Client: How does a binder grip a mostly greasy, helical surface with a charged glutamate in its midst? The target is a cardiolipin synthase N-terminal domain-containing protein from Actinomycetes.

Target sequence: MAQKSWSELSSSQQRTIIVVGAVEVVLTLAAWRDLASRPAAGIRGPKAAWALATLVQPVGPVAYFALGRR

Starting minibinder, 78 residues: PSAAEIFAAVIVLIKYFMLEELLDIIIEEELEEAGEENKEEVKEEKKKKFLSIATPLLYKQFEFNYDFVEDFIENDNN

The two are predicted to dock like this:
């Protein structure tokens, strides 16, 4: 198992990790912005439950957009 | 600290701060619908409770992100 510090990674490795992290954060934000903009009647189940469920990538935000909206 | 640890920690930290902001919005909306007079006190209490529930979920997300980066580095170096 190779443990490397950030500075030991190549620029390509750093870029890939940053891009993946950015996508993850953006996906979570999109789910949360959508959740915050909808009334409780427009959401399947409690809004707080979906807010917590979307913390867990990659299933949470995908499940929210697929199943959580009416 | 390893790159995996830094990545996982940064993502979790971002999600935690953003969750706190989201919960303010959601709980405020819920209390407004209920006509609660002490909304700020009740909101802070509920927010603290939801954040404590979120802690194990954030830890699970930390593990997922940590493992992702570790596997990525191993595959890329092989």
């Amino acid at each position: 198992m190779a443990q490397k510090s950030w500075s030991e990674l190549s620029s390509s490795q750093q870029r890939t990790i940053i891009v993946v992290g950015a996508v993850e954060v953006v996906l979570t934000l999109a789910a949360w912005r959508d959740l915050a903009s909808r009334p409780a009647a427009g959401i399947r189940g409690p809004k707080a439950a979906w807010a917590l469920a979307t913390l867990v990538q990659p299933v949470g935000p995908v499940a929210y957009f697929a199943l959580g909206r009416r | 600290p390893s790159a995996a640890e830094i990545f996982a920690a940064v993502i979790v930290l971002i999600k935690y701060f953003m969750l706190e902001e989201l919960l303010d919005i959601i709980i405020e909306e819920e209390l407004e619908e209920a006509g609660e007079e002490n909304k700020e006190e009740v909101k802070e209490e509920k927010k603290k409770k939801f954040l404590s529930i979120a802690t194990p979920l954030l830890y699970k997300q930390f593990e997922f992100n940590y493992d992702f980066v570790e596997d990525f580095i191993e595959n890329d170096n092989n």

Consultant: This design lays two helices along it, matching hydrophobic side chains and offering polar partners to the target's Glu24. Every structure and outcome here is computed rather than measured.

Client: In the first round, does K15F+M18A bind less or more avidly than the starting design?

Consultant: More avidly, by prediction, so both mutations stay. In the binder's first helix, Lys15 forms a salt bridge with target Glu24. Phe15 gives that up but lies against the target's Glu24, Val25, Thr28, Trp32 and Leu55. Binder Ala18 keeps methionine's contact with target Trp32 and loses Leu29. Broader hydrophobic packing may outweigh the salt bridge, though neither mutation is tested alone.

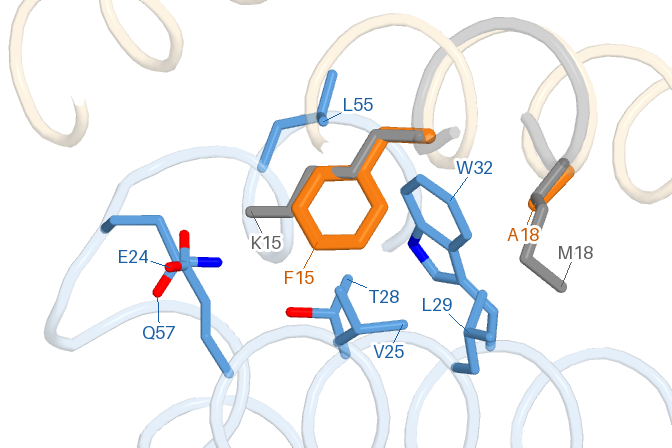
K15F+M18A near target Glu24, Thr28, Trp32 and Leu55, with old side chains gray, new ones orange and target residues blue. Each close-up shows one of several predicted models, with close polar atoms joined by dashes; the text counts only contacts that most of the models share.

Client: Where does P1K+I25Y+I73F land relative to the best design so far?

Consultant: Far below it, as predicted. Beforehand, binder Pro1 grazes target Ser5, Ile25 meets target Ala36, and Ile73 rests on target Lys4 and Leu9. The variant cannot be placed reliably, so contacts offer no explanation.

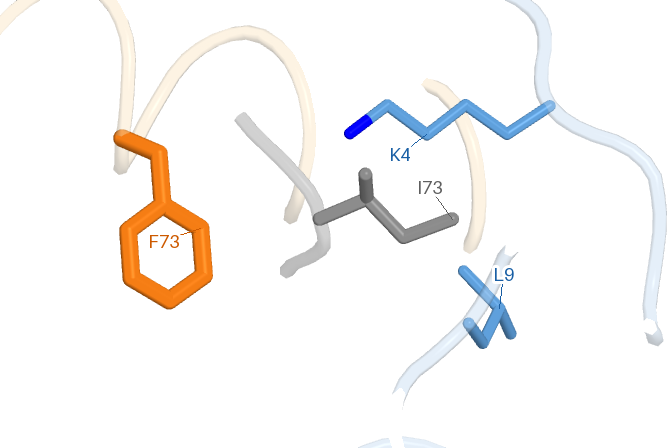
I73F overlaid on the earlier pose, beside target Lys4 and Leu9.

Client: What does I26L do to affinity?

Consultant: It leaves predicted affinity about the same. Binder Ile26 touches target Leu35 and Lys47, while leucine keeps only Lys47, apparently a tolerable loss. Isoleucine stays.

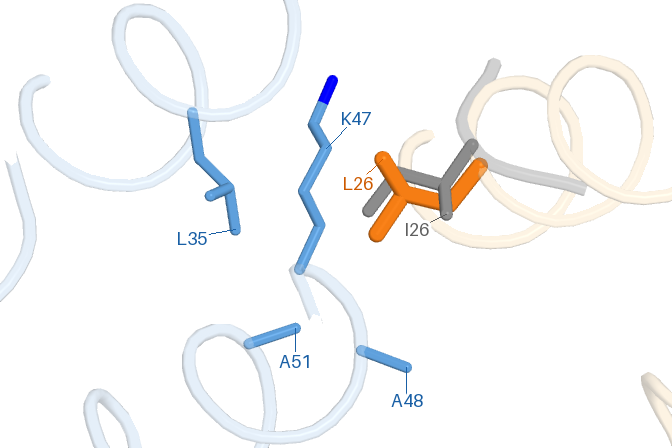
I26L beside target Leu35 and Lys47.

Client: Tighter or looser binding after I11L+F15L?

Consultant: Looser, in the prediction. Both binder positions lose target Glu24, and Leu15 also trades target Leu55 for Leu29. A flat ring may span this patch better than leucine, but either mutation could be responsible.

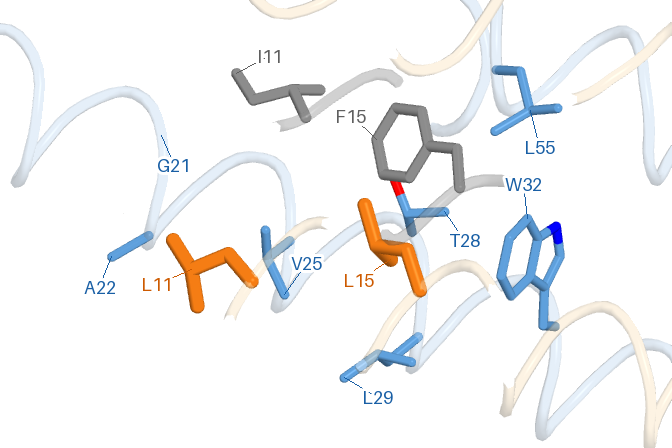
I11L+F15L near target Val25, Thr28, Leu29 and Trp32.

Client: Tell me if I6Q compromises binding.

Consultant: Yes, predicted binding suffers badly. Binder Ile6 only brushes target Trp6, and glutamine makes no lasting contact. Yet the binder shifts, and its Ala3 loses a backbone hydrogen bond to target Lys4 and packing against Trp6 and Leu9. That loss may explain the drop, though the shift has no obvious cause.

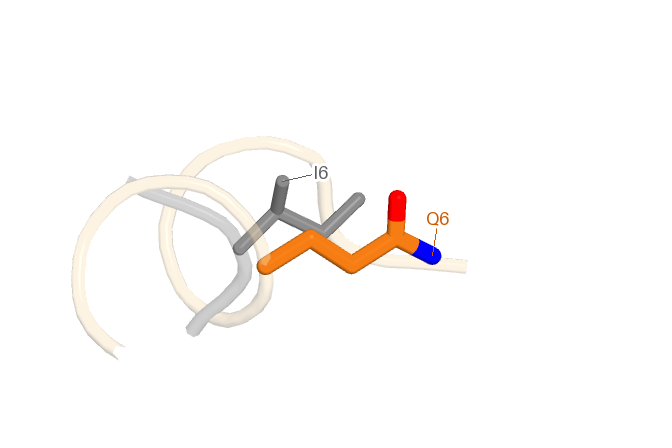
I6Q, with the old binder overlaid on the new pose and no target residue close enough to draw.

Client: Briefly: F15W+F72L and binding?

Consultant: The pair impairs modelled binding. Binder Trp15 reaches target Gln57 but leaves Val25, and Leu72, in the second helix, drops phenylalanine's contact with target Gln13. Binder Asn65 also loses its hydrogen bond to target Glu24, perhaps disturbed by the bulkier ring.

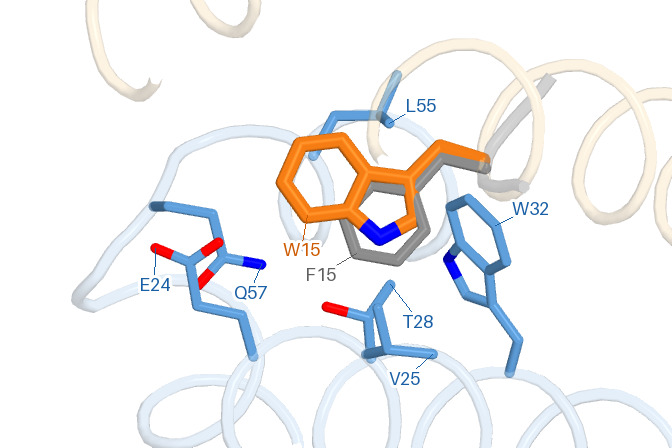
F15W among target Glu24, Val25, Trp32 and Gln57.

Client: Does I73L bind less or more avidly than the best design so far?

Consultant: Far less avidly, by prediction. Binder Ile73 sits against target Lys4 and Leu9, whereas leucine merely skims Leu9. The pose moves, and binder Ala3 again loses its hold. Side-chain shape seems to matter in this background.

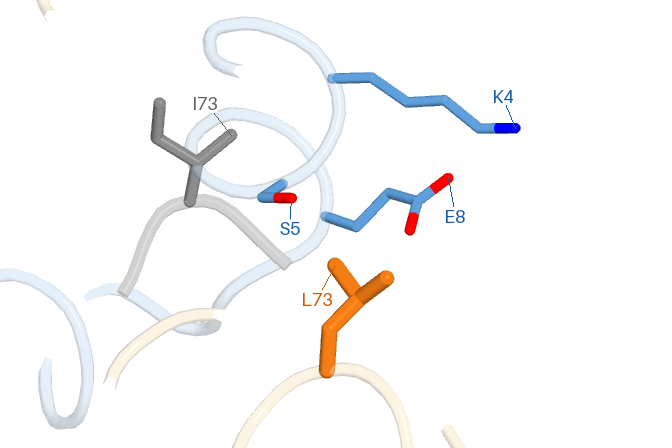
I73L near target Lys4, Ser5 and Glu8, with the old binder overlaid on the new pose.

Client: Where does A18D+F50M+F64E land?

Consultant: Far below the best design so far in predicted binding. Binder Asp18 brings a charge against target Leu29 and Trp32, while Glu64 loses phenylalanine's packing on target Gln57 and Pro58. Binder Met50 retains target Ala48 and Leu52. The pose shifts, detaching binder Ala3. The new carboxylates are plausible culprits, since stripping their water is costly.

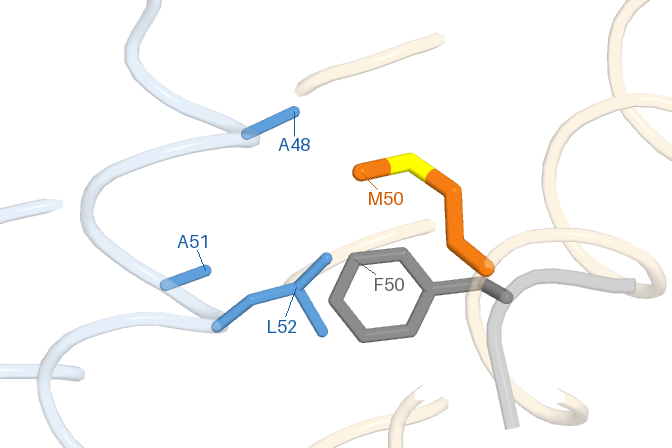
F50M beside target Ala48, Ala51 and Leu52.

Client: What does I6E+A54Q do to affinity?

Consultant: It leaves computed affinity about level, so neither is kept. Binder Glu6 grazes target Trp6 as isoleucine does, and Gln54 keeps alanine's faint touch on target Leu52 but not Leu55. Such marginal contacts may leave room for these polar groups.

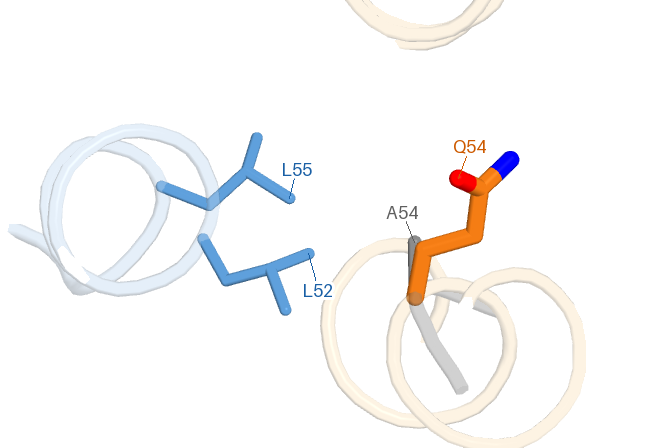
A54Q near target Leu52 and Leu55.

Client: Tighter or looser after N77P?

Consultant: Tighter, as modelled, and it is carried forward. In the binder's tail, Asn77 hydrogen-bonds to target Gln13, while proline has no stable contact. Elsewhere, binder Leu19 gains target Ala51 and binder Ile25 loses target Ala36. The contacts don't explain the gain; proline might help by stiffening the tail.

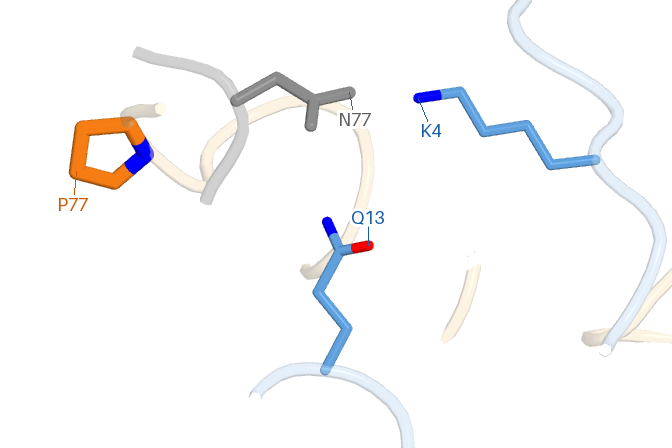
N77P with target Lys4 and Gln13.

Client: Tell me if S2Q+I26V compromises binding.

Consultant: Yes, binding is predicted to weaken. Binder Gln2 meets target Gln3 more fully than serine does, but Val26 loses target Leu35. Leucine loses that contact without evident harm, so valine's smaller bulk or S2Q may be the cause.

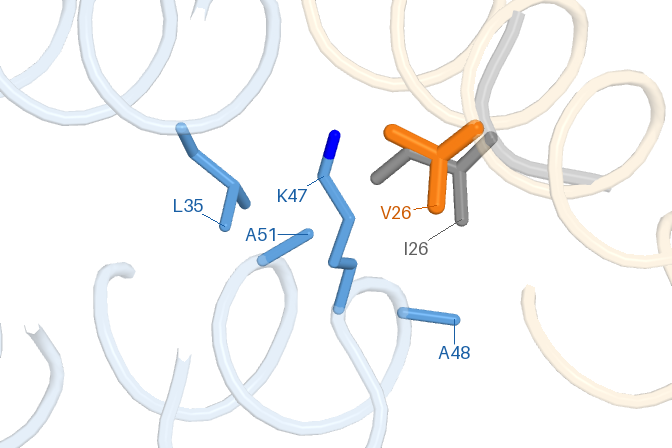
I26V beside target Leu35, Lys47 and Ala48.

Client: Briefly: F68W and binding?

Consultant: It impairs predicted binding. Binder Trp68 keeps target Val20 and adds Ile17, but binder Phe15 loses target Glu24 and binder Phe64 loses target Pro58. The larger ring seems to gain locally at the expense of packing elsewhere.

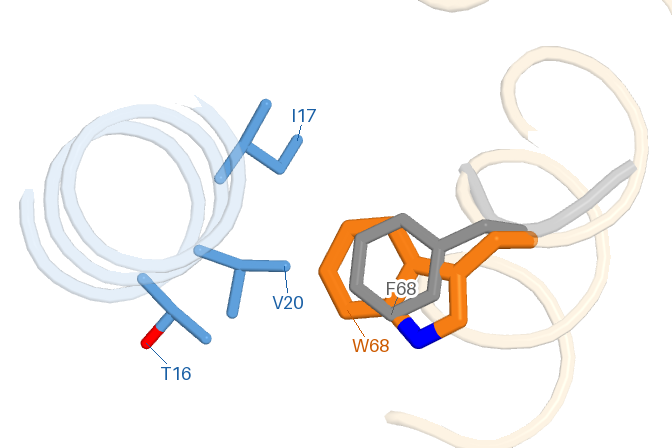
F68W beside target Thr16, Ile17 and Val20.

Client: Does E33L+F64H+I73L bind less or more avidly than the best design so far?

Consultant: Far less avidly, in the prediction. Binder position 33 has no steady partner either way. Binder His64 only brushes target Glu24 and Gln57, giving up phenylalanine's seat on Gln57 and Pro58, while binder Leu73 trades target Lys4 for Gln13. Losing Phe64 is again a suspect, though I73L also does harm alone in an earlier round.

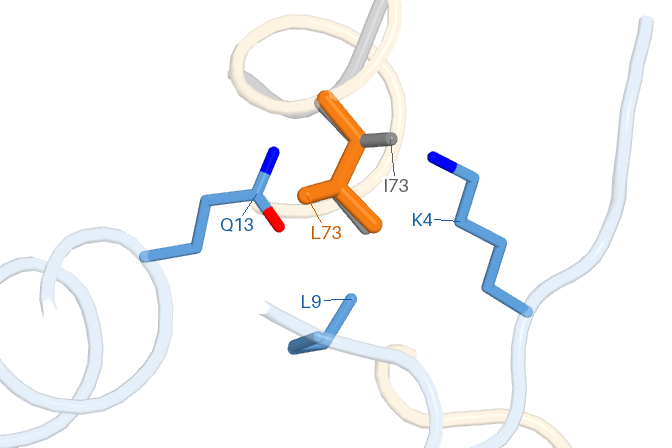
I73L with target Lys4, Leu9 and Gln13.

Client: Where does I11M+A18L+Y66Q land?

Consultant: Below the best design so far, as computed. Binder Met11 adds target Gly21, Leu18 adds target Leu29, and Gln66 loses a faint touch on target Gln3. Meanwhile binder Phe15 comes off target Trp32 and Leu55, possibly crowded by its longer neighbours.

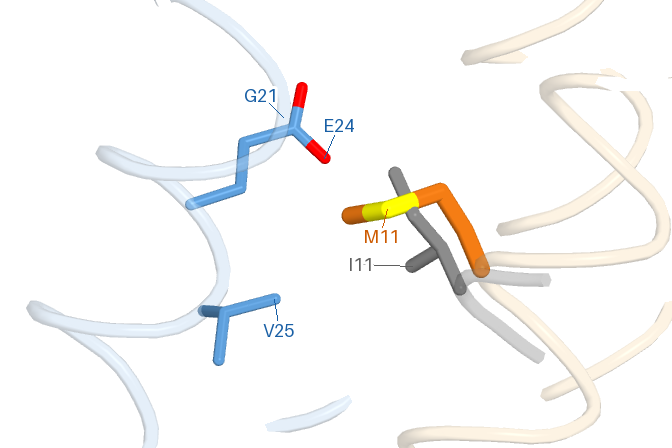
I11M near target Gly21, Glu24 and Val25.

Client: What does I6Q+F50L+I73L do to affinity?

Consultant: It raises predicted affinity, and all three stay. Binder Gln6 now grazes target Trp6, Leu50 keeps target Ala48 but releases Leu52, and binder Leu73 holds target Leu9 while exchanging Lys4 for Gln13. I6Q and I73L each do great harm alone, before Pro77 is present. The smaller Leu50 might let the helices settle differently, but the contacts don't explain the reversal, and no single mutation earns the credit.

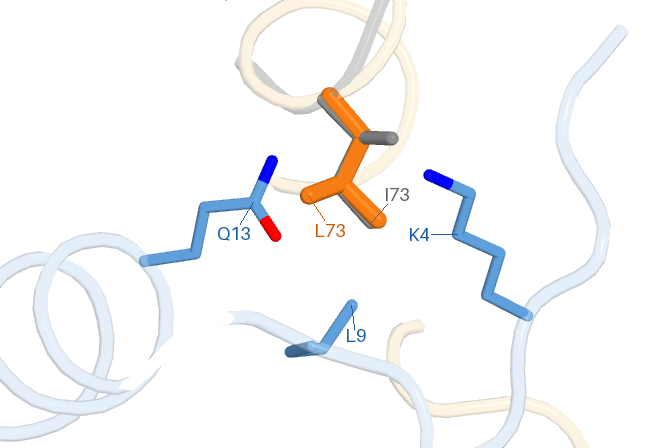
I73L beside target Lys4, Leu9 and Gln13.

Client: Tighter or looser after N65D?

Consultant: Much looser, by prediction. Binder Asn65 hydrogen-bonds to target Glu24, whereas aspartate sets one negative charge beside another. Repulsion probably drives the accompanying shift, in which binder Ile11 leaves target Glu24 and binder Ala3 loses target Lys4 and Leu9.

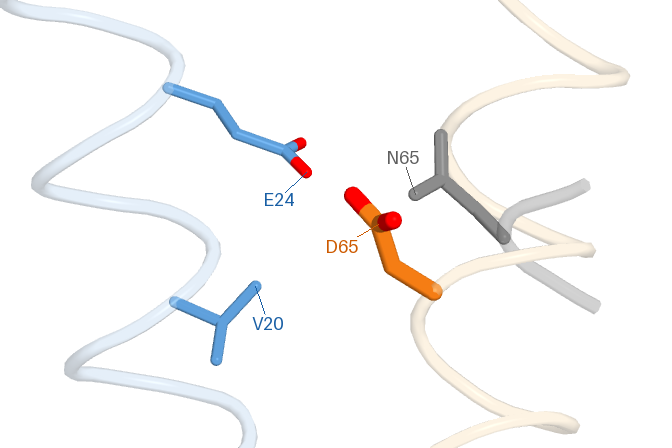
N65D near target Val20 and Glu24.

Client: Which design is best overall?

Consultant: The one carrying I6Q+K15F+M18A+F50L+I73L+N77P. It is predicted to bind far better than the start, with a confidently modelled interface.

Final sequence: PSAAEQFAAVIVLIFYFALEELLDIIIEEELEEAGEENKEEVKEEKKKKLLSIATPLLYKQFEFNYDFVEDFLENDPN

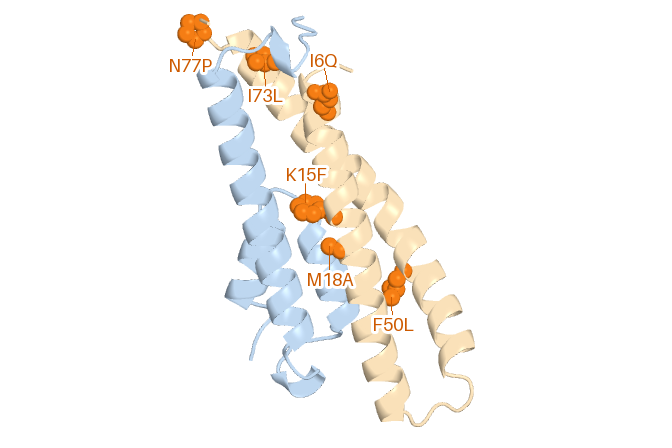
The final complex, with the target pale blue, the binder pale orange and side chains that differ from the start as orange spheres.

Client: What does this target want from a binder?

Consultant: The predictions favor a long hydrophobic face with a few precise polar contacts. On the binder's first helix, that means little Ala3 with its backbone bonded to target Lys4, Phe7 on target Ile17, and Ile11 on target Val25. Binder Phe15 spans target Glu24, Trp32 and Leu55, with a small Ala18 nearby. Further along, the binder's aliphatic Leu19, Leu22 and Ile26 extend the face, and its Glu29 pairs with target Lys47.

On the binder's second helix, they favor aliphatic residues at 50, 53, 57, 58 and 73, phenylalanines at 64, 68 and 72, and the neutral amides Gln61 and Asn65 for target Glu24. They disfavor an acid facing that glutamate and tryptophan at binder position 68. Less certainly, since those mutations come in groups, they disfavor replacing the binder's Phe15 or Phe64 or enlarging its Ala18. Binder positions 6, 50 and 73 are best judged together, because a mutation predicted to hurt alone can belong to a better combination.